# Editing a minibinder against a Streptomycetaceae tail assembly chaperone

The target is a tail assembly chaperone from Streptomycetaceae.

Target sequence: MGYTNPYVLLQFPEVGDDVSVLMRNPQLMPPEALVPEDVPTDEKGEPLNSGDAMQASYKLIASLIVAWKVYEAFGSTDALDVDPDADPAEIFARLEGGTQERIGKVSAENVGRLPAVVLKRIMKEIEGVANPQ

Starting binder: SLSTKERIKIYLGAIFTERNKKLGELIELLEKVRDGKEKVSNEEIIKRAKAVLDLFGSREAQVADLFVEVKLNSDTPKGKDKAVQLLKLFEESQ

Predicted starting complex, target first:
Amino acid sequence: MGYTNPYVLLQFPEVGDDVSVLMRNPQLMPPEALVPEDVPTDEKGEPLNSGDAMQASYKLIASLIVAWKVYEAFGSTDALDVDPDADPAEIFARLEGGTQERIGKVSAENVGRLPAVVLKRIMKEIEGVANPQ
Amino acid sequence: SLSTKERIKIYLGAIFTERNKKLGELIELLEKVRDGKEKVSNEEIIKRAKAVLDLFGSREAQVADLFVEVKLNSDTPKGKDKAVQLLKLFEESQ
Repeated sequence: MGYTNPYVLLQFPEVGDDVSVLMRNPQLMPPEALVPEDVPTDEKGEPLNSGDAMQASYKLIASLIVAWKVYEAFGSTDALDVDPDADPAEIFARLEGGTQERIGKVSAENVGRLPAVVLKRIMKEIEGVANPQ
Repeated sequence: SLSTKERIKIYLGAIFTERNKKLGELIELLEKVRDGKEKVSNEEIIKRAKAVLDLFGSREAQVADLFVEVKLNSDTPKGKDKAVQLLKLFEESQ
């Protein structure tokens, strides 16, 4: 008999019934394995360049994801005819028809294309190891 | 020295540090264009705005992107200023 939860299935009913991420459970990993690697730092451990830390973080996240069904956040707006006098509320009402394209293979580059709602949820799982209850 | 816990949070947090930095740069660009300090076409500004706001991926980012496009297509100083105002509000909510 092994662990009962080796994977975590993240679902996003607030943004889409068919959006999901299957990832390895960070709770079953040593915390040191969850530190993004190859980040140049000063003597205290602060990143010298936040862009490098970002790229390393994309690589770490990609290494944890087994499979996903995710989309680019924006659909095509080329056909939308929005009144130039519109307020943001009117624009909000007009967005209900956009078609979003599926993001394909799991990779560090494609992690970098994830919408914030998906990324923040993945990061919460990883950071949960750093802040155990 | 940063602990393992602090390194996890800070390094992963850099993702949104970089996204917010790009949003700030976009706002500054639009302010400079509004003020006549830069000569960048509205089409190019719209393209750059889409690239930046895509990184946030929220409904509010979609509103901001389309709002900027709509106001820049009016090609007025008032339109540029309203686009700046919305982007600043969006930045504050992040």

Every structure and binding outcome here is a computational prediction, not a laboratory measurement.

## 1. What does I8Y/L12F/D65P/L66R do?

Prediction: This mutant scores below the starting design, which remains the template, the best design so far and the base for further edits.

In binder helix 1, Tyr8 gains a hydrogen bond to the target's Leu34 backbone but leaves Val35, while Phe12 loses target Ile61 and a backbone hydrogen bond to Ser57. The pose shifts, perhaps to accommodate the rings. Pro65 may also distort binder helix 3.

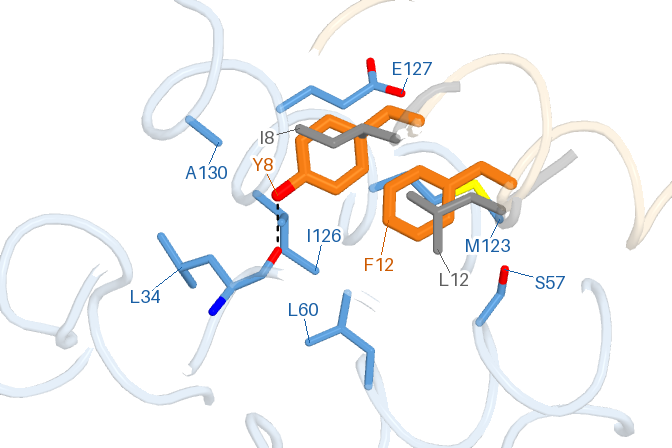
L12F and I8Y (old side chains gray, new orange) with target residues in blue, including Leu34, Ser57 and Ile126. In every panel, a dashed line is a polar contact in that particular model; some don't hold up in repeat predictions, and the text doesn't count them.

## 2. How does D54I/F56W fare?

Prediction: The modelled interaction is about as strong as before, and the template stays.

In binder helix 2, Ile54 rests against target Phe74 as the aspartate did, and Trp56 only grazes target Ala116, like the phenylalanine before it. The pose shifts, but neither side chain finds a new partner.

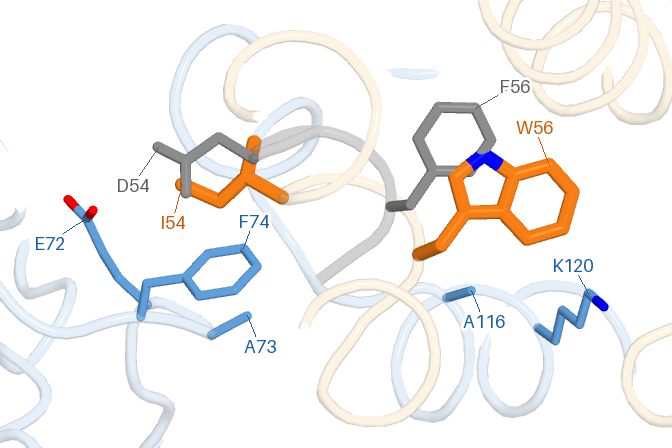
D54I and F56W with target residues including Phe74 and Ala116.

## 3. What happens with I8M/K50R/L66M/V70L?

Prediction: The mutant is far less likely to bind, by the model.

The edits disturb two patches: binder Ile8 against target Leu34 and Val35, and binder Leu66 and Val70 around target Val82. The mutant cannot be placed reliably, so no new contacts are available to explain the drop.

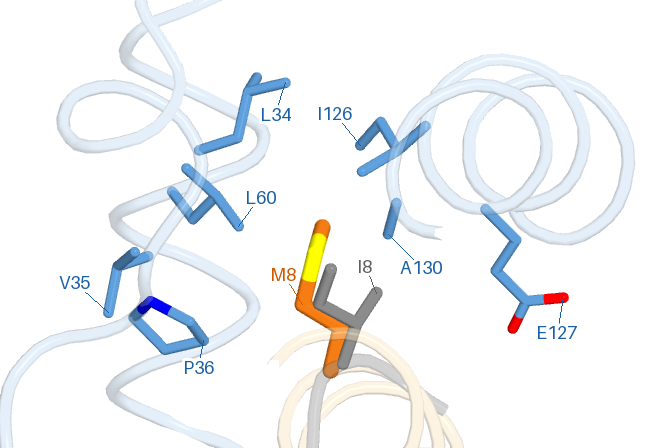
I8M with target residues including Leu34, Val35 and Glu127.

## 4. What is the effect of A49V/Q62S/F67W?

Prediction: The modelled interface improves, and this mutant becomes the template.

Trp67 in binder helix 3 keeps target Pro88 and trades Ile91 for Phe92. Binder Val49 also reaches Phe92, where alanine had no steady partner, while Ser62 gives up target Phe74. Better coverage of this hydrophobic target helix may explain the gain, though no single edit can take the credit.

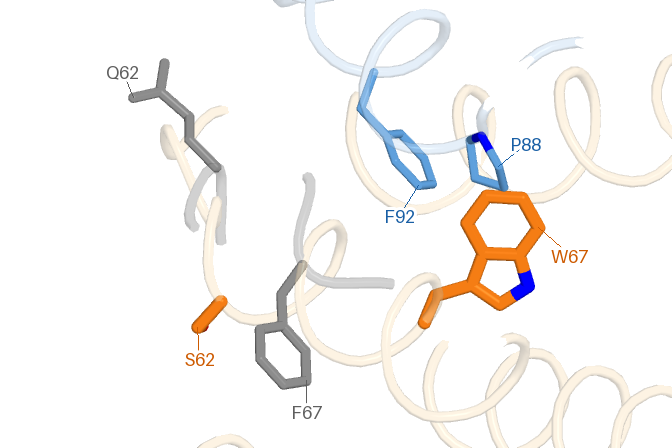
F67W and Q62S with target Pro88 and Phe92, the old binder laid onto the new pose.

## 5. How does S58V/E60D/D65E/L66K compare?

Prediction: It is predicted to bind better, so all four edits join the template.

In the binder loop before helix 3, Val58 settles against target Phe74, which serine only brushed, and Asp60 meets target Ser76. Binder Lys66 reaches target Val82, while Glu65 has no steady partner. Valine plausibly suits the aromatic ring, but the pose also shifts, giving binder Arg19 a hydrogen bond to target Tyr58.

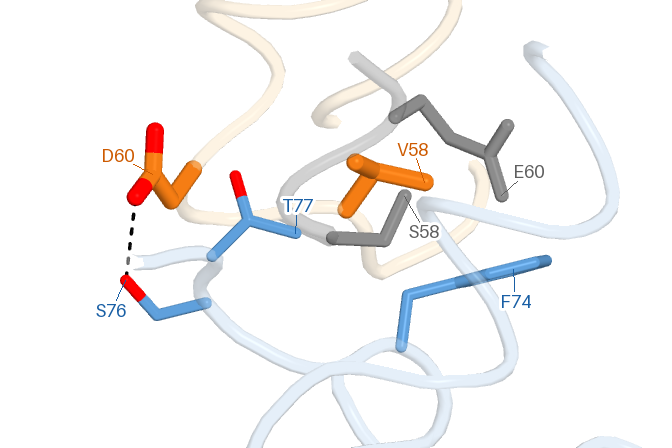
E60D and S58V with target Phe74, Ser76 and Thr77, the old binder laid onto the new pose.

## 6. What comes of R59Y/W67F?

Prediction: The modelled interaction gets much weaker.

Binder Tyr59 leaves the arginine's partners, target Glu72 and Arg113, and hydrogen-bonds to the backbone from Gly75 to Thr77. Binder Phe67 keeps target Pro88 and Ile91 but loses Val82 and Ala86. Phenylalanine lacks tryptophan's reach and ring NH, which may be why the hydrogen bond to the Ala86 backbone disappears.

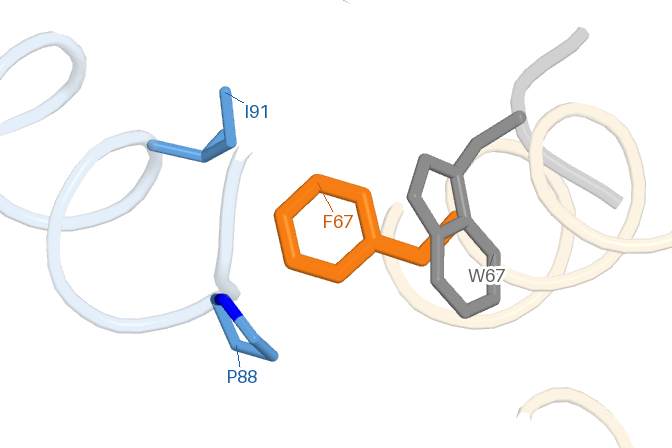
W67F with target Pro88 and Ile91, the old binder laid onto the new pose.

## 7. What does R7Q/A64R/K66M/Q85R do?

Prediction: It scores far below the template.

Binder Gln7 still touches target Val35, and Arg64 reaches target Phe74. However, Met66 and Arg85 lose their hold on target Val82 and Pro88, respectively. A looser fit along that stretch may be responsible.

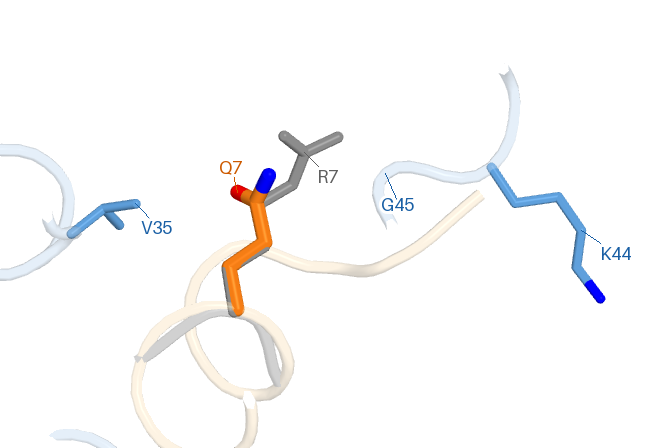
R7Q with target Val35, Lys44 and Gly45.

## 8. How does N20E/K88E fare?

Prediction: The mutant is more likely to bind, by the model, and becomes the template.

Neither binder position, in helices 1 and 4, touches the target steadily before or after. The edits make the binder more negative, but the contacts do not explain the gain.

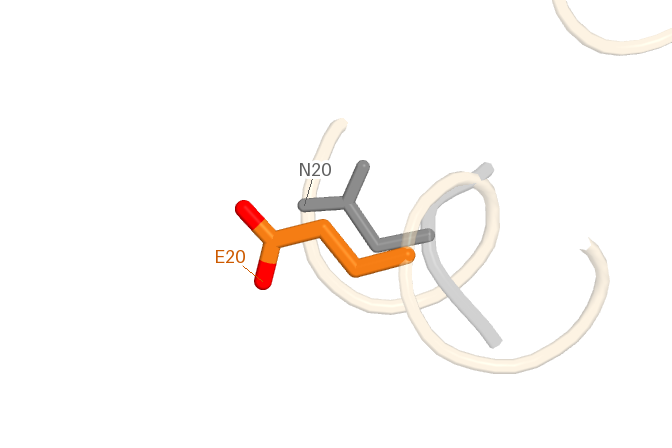
N20E, with no target residue close enough to draw.

## 9. What happens with F56L/K71G/F90Q?

Prediction: The modelled interface deteriorates sharply.

Phe90 in binder helix 4 nestles among target Phe74, Phe92 and Leu95, and polar glutamine keeps none of these contacts. Binder Gly71 loses the lysine's hydrogen bond to the target's Pro84 backbone, while Leu56 stays peripheral. The pose shifts, and removing the ring from that hydrophobic cluster probably contributes to the drop.

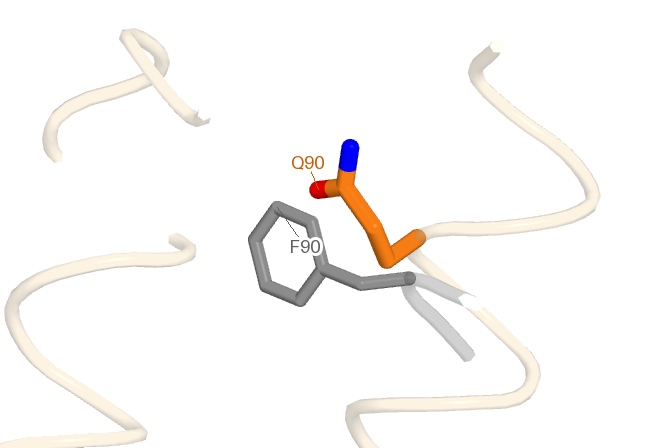
F90Q, the old binder laid onto the new pose, with no target residue close enough to draw.

## 10. What is the effect of K66E/W67F?

Prediction: This pair is predicted to bind worse.

Both binder positions lose steady contact, giving up target Val82, Ala86, Pro88 and Ile91 as the pose shifts. A new salt bridge between binder Lys50 and target Glu72 apparently does not compensate. A second setback involving W67F suggests that the tryptophan matters, though neither mutant isolates it.

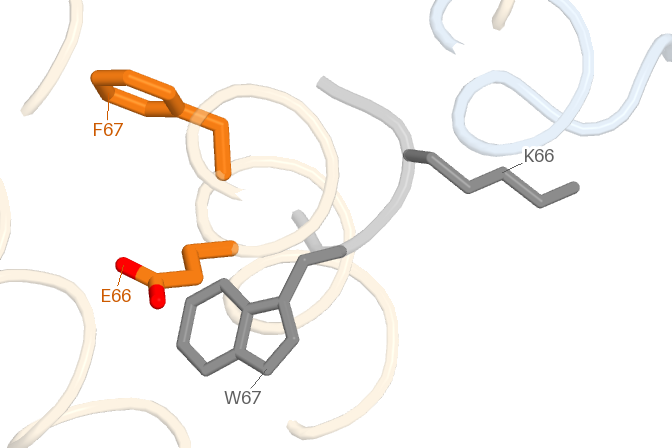
W67F and K66E, the old binder laid onto the new pose, with no target residue close enough to draw.

## 11. How does K5F/Y11W/D60V compare?

Prediction: Binding is much less likely, by the model.

Binder Trp11 adds target Thr41 and Ala53 but loses the tyrosine's hydrogen bond to the Gly45 backbone. Binder Leu2 also loses its backbone bond to neighbouring target Lys44. Although binder Phe5 gains target Pro31 and Val129, extra packing seems a poor substitute for these polar anchors.

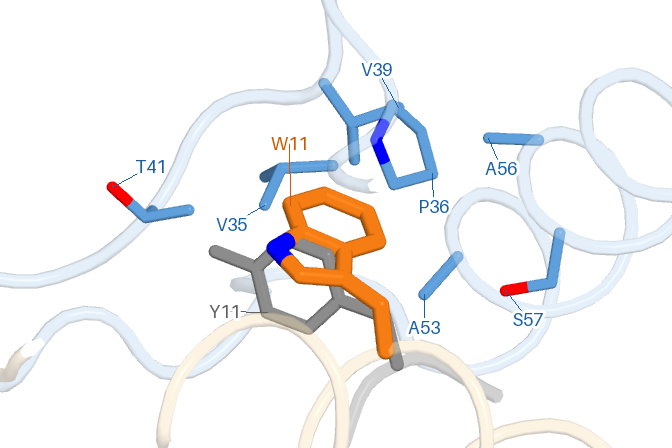
Y11W with target residues including Val35, Pro36, Thr41 and Ala53.

## 12. What comes of I15F/E18H/K71I?

Prediction: The mutant scores far below the template.

Binder Phe15 keeps target Met54 but loses Ser57 and Tyr58, suggesting that a flat ring fits less well than branched isoleucine. Binder His18 loses the glutamate's hydrogen bonds to target Ser50 and the Gly51 backbone, at the start of a helix, where a carboxylate is often favorable. Ile71 forfeits the bond to target Pro84.

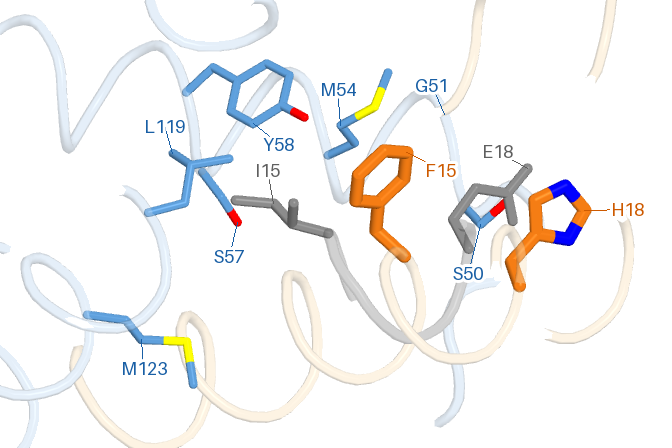
I15F and E18H with target residues including Ser50, Gly51, Met54 and Tyr58.

## 13. What does L2Y/G57Y do?

Prediction: The modelled interaction gets much weaker.

Binder Tyr2 keeps the leucine's contacts and adds a hydrogen bond to target Glu46, while Tyr57 only skims target Arg113. These contacts do not explain the drop. The binder loop may need glycine's flexibility, since nearby Leu55 and Val58 lose target Met54 and Phe74.

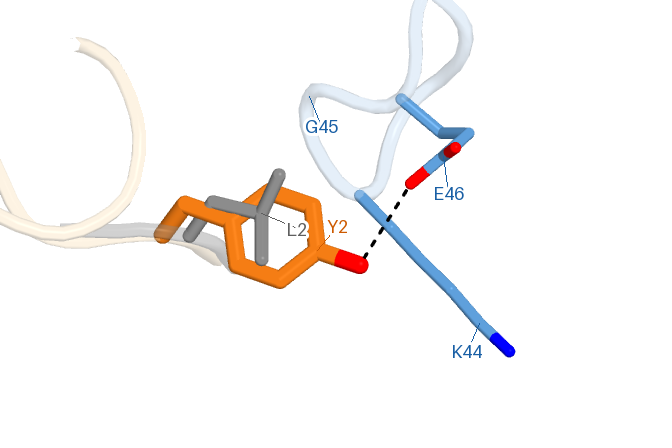
L2Y with target Lys44, Gly45 and Glu46.

## 14. How does R7H/R59L fare?

Prediction: It is predicted to bind far worse.

In the template, binder Arg59 forms salt bridges with target Glu72 and Glu101, despite lying near the target's positive Arg113. Leucine retains only the Arg113 contact. Binder His7 still meets target Val35, so the lost charge pairing is the likelier cause.

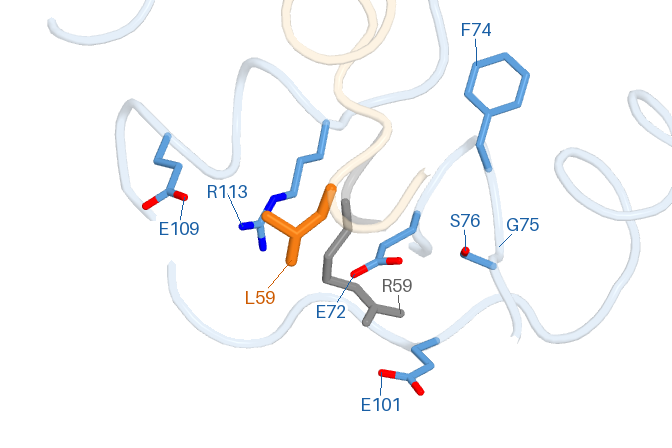
R59L with target residues including Glu72, Glu101 and Arg113.

## 15. What happens with Y11L/A14Y/A64W?

Prediction: The modelled interface deteriorates greatly.

Binder Tyr14 gains a hydrogen bond to target Glu46, and Trp64 reaches target Phe74, Phe92 and Leu95. Yet Leu11 loses target Val35 and the bond to Gly45, and binder Leu2 again loses its bond to target Lys44. Both replacements of Tyr11 lack its hydroxyl, hinting that this group helps hold the target loop.

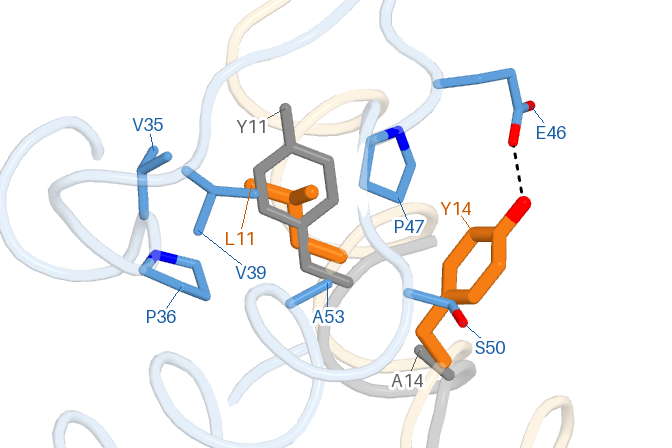
Y11L and A14Y with target residues including Val35, Glu46 and Pro47.

## 16. What is the effect of I8L/L12I/R19E?

Prediction: By the model, this mutant is far less likely to bind.

No reliable pose emerges, so any explanation is tentative. Swapping isomers at binder positions 8 and 12 may spoil the fit against target Val35 and Ile61. Glutamate also reverses the charge of binder Arg19 and could not donate its hydrogen bond to the target's Gly112 backbone.

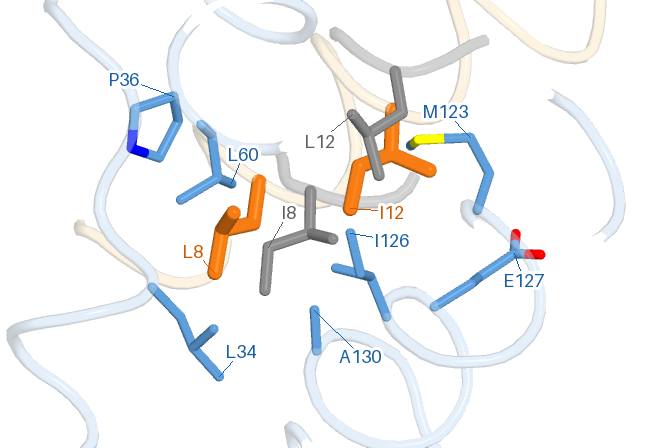
L12I and I8L with target residues including Leu34, Leu60 and Ile126.

## 17. How does F56D/Q85Y compare?

Prediction: It scores far below the template.

Binder Tyr85 loses the glutamine's contact with target Pro88, and binder Arg59 loses its salt bridge to target Glu72. Position 56 hardly meets the target before or after, so aspartate may instead unsettle the binder's own helix 2.

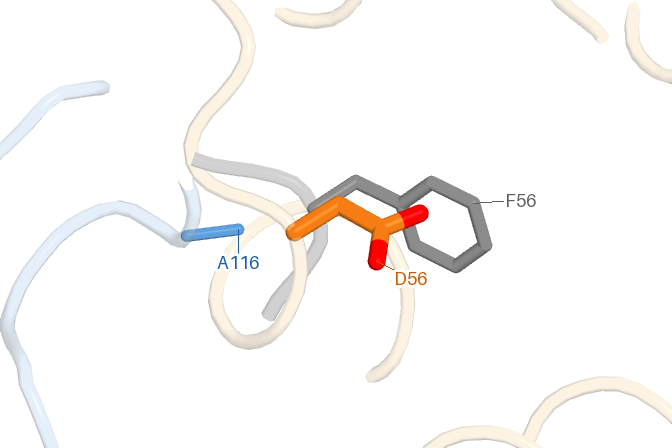
F56D with target Ala116, the old binder laid onto the new pose.

## 18. What comes of A61I/Q85V/F90I?

Prediction: The mutant is predicted to bind much worse.

Binder Ile90 loses target Phe74, Phe92 and Leu95, and Val85 loses target Pro88. Position 61 has no steady partner either way. Neither glutamine nor isoleucine preserves the contacts of binder Phe90, suggesting that the ring's reach matters as well as its hydrophobicity.

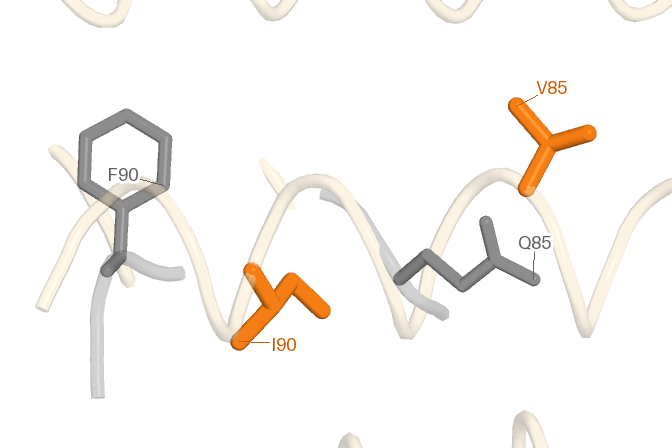
F90I and Q85V, the old binder laid onto the new pose, with no target residue close enough to draw.

## What does this target want from a binder?

The best design is mutant 8, which carries N20E/A49V/S58V/E60D/Q62S/D65E/L66K/F67W/K88E. It is predicted to bind far better than the start, with a confidently modelled interface.

Final binder: SLSTKERIKIYLGAIFTEREKKLGELIELLEKVRDGKEKVSNEEIIKRVKAVLDLFGVRDASVAEKWVEVKLNSDTPKGKDKAVQLLELFEESQ

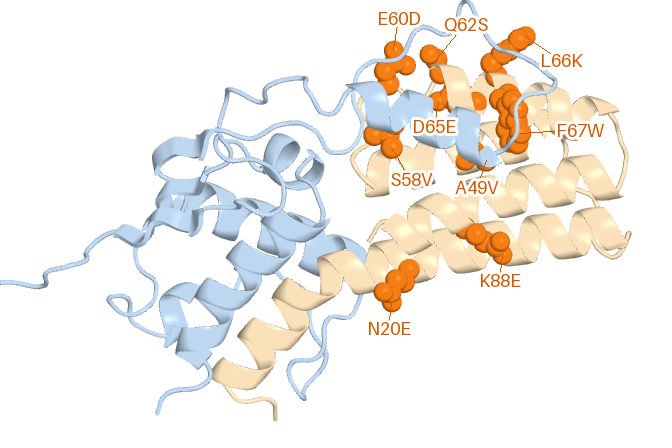
The final complex, with the target pale blue, the binder pale orange and side chains that differ from the start as orange spheres.

The predictions favor keeping the contact face of binder helix 1. Aliphatic Ile8, Leu12 and Ile15 fit against target Val35, Ile61 and Met54, respectively, and the binder's Phe16, never edited, covers target Leu119 and Met123. Binder Tyr11, Glu18 and Arg19 add hydrogen bonds to target Gly45, Ser50 and Gly112.

Further along the binder, the predictions favor nonpolar Val58 against target Phe74 and positive Arg59 beside target Glu72 and Glu101. They also favor large aromatics, with binder Trp67 at target Pro88 and Ile91, and binder Phe90 at target Phe92 and Leu95.

Because the edits come in groups, each preference is an inference. With that caveat, the predictions argue against adding rings at binder positions 8, 12 and 15, replacing those at 67 and 90, putting bulk at Gly57, or trading hydrogen bonds and salt bridges for extra hydrophobic surface.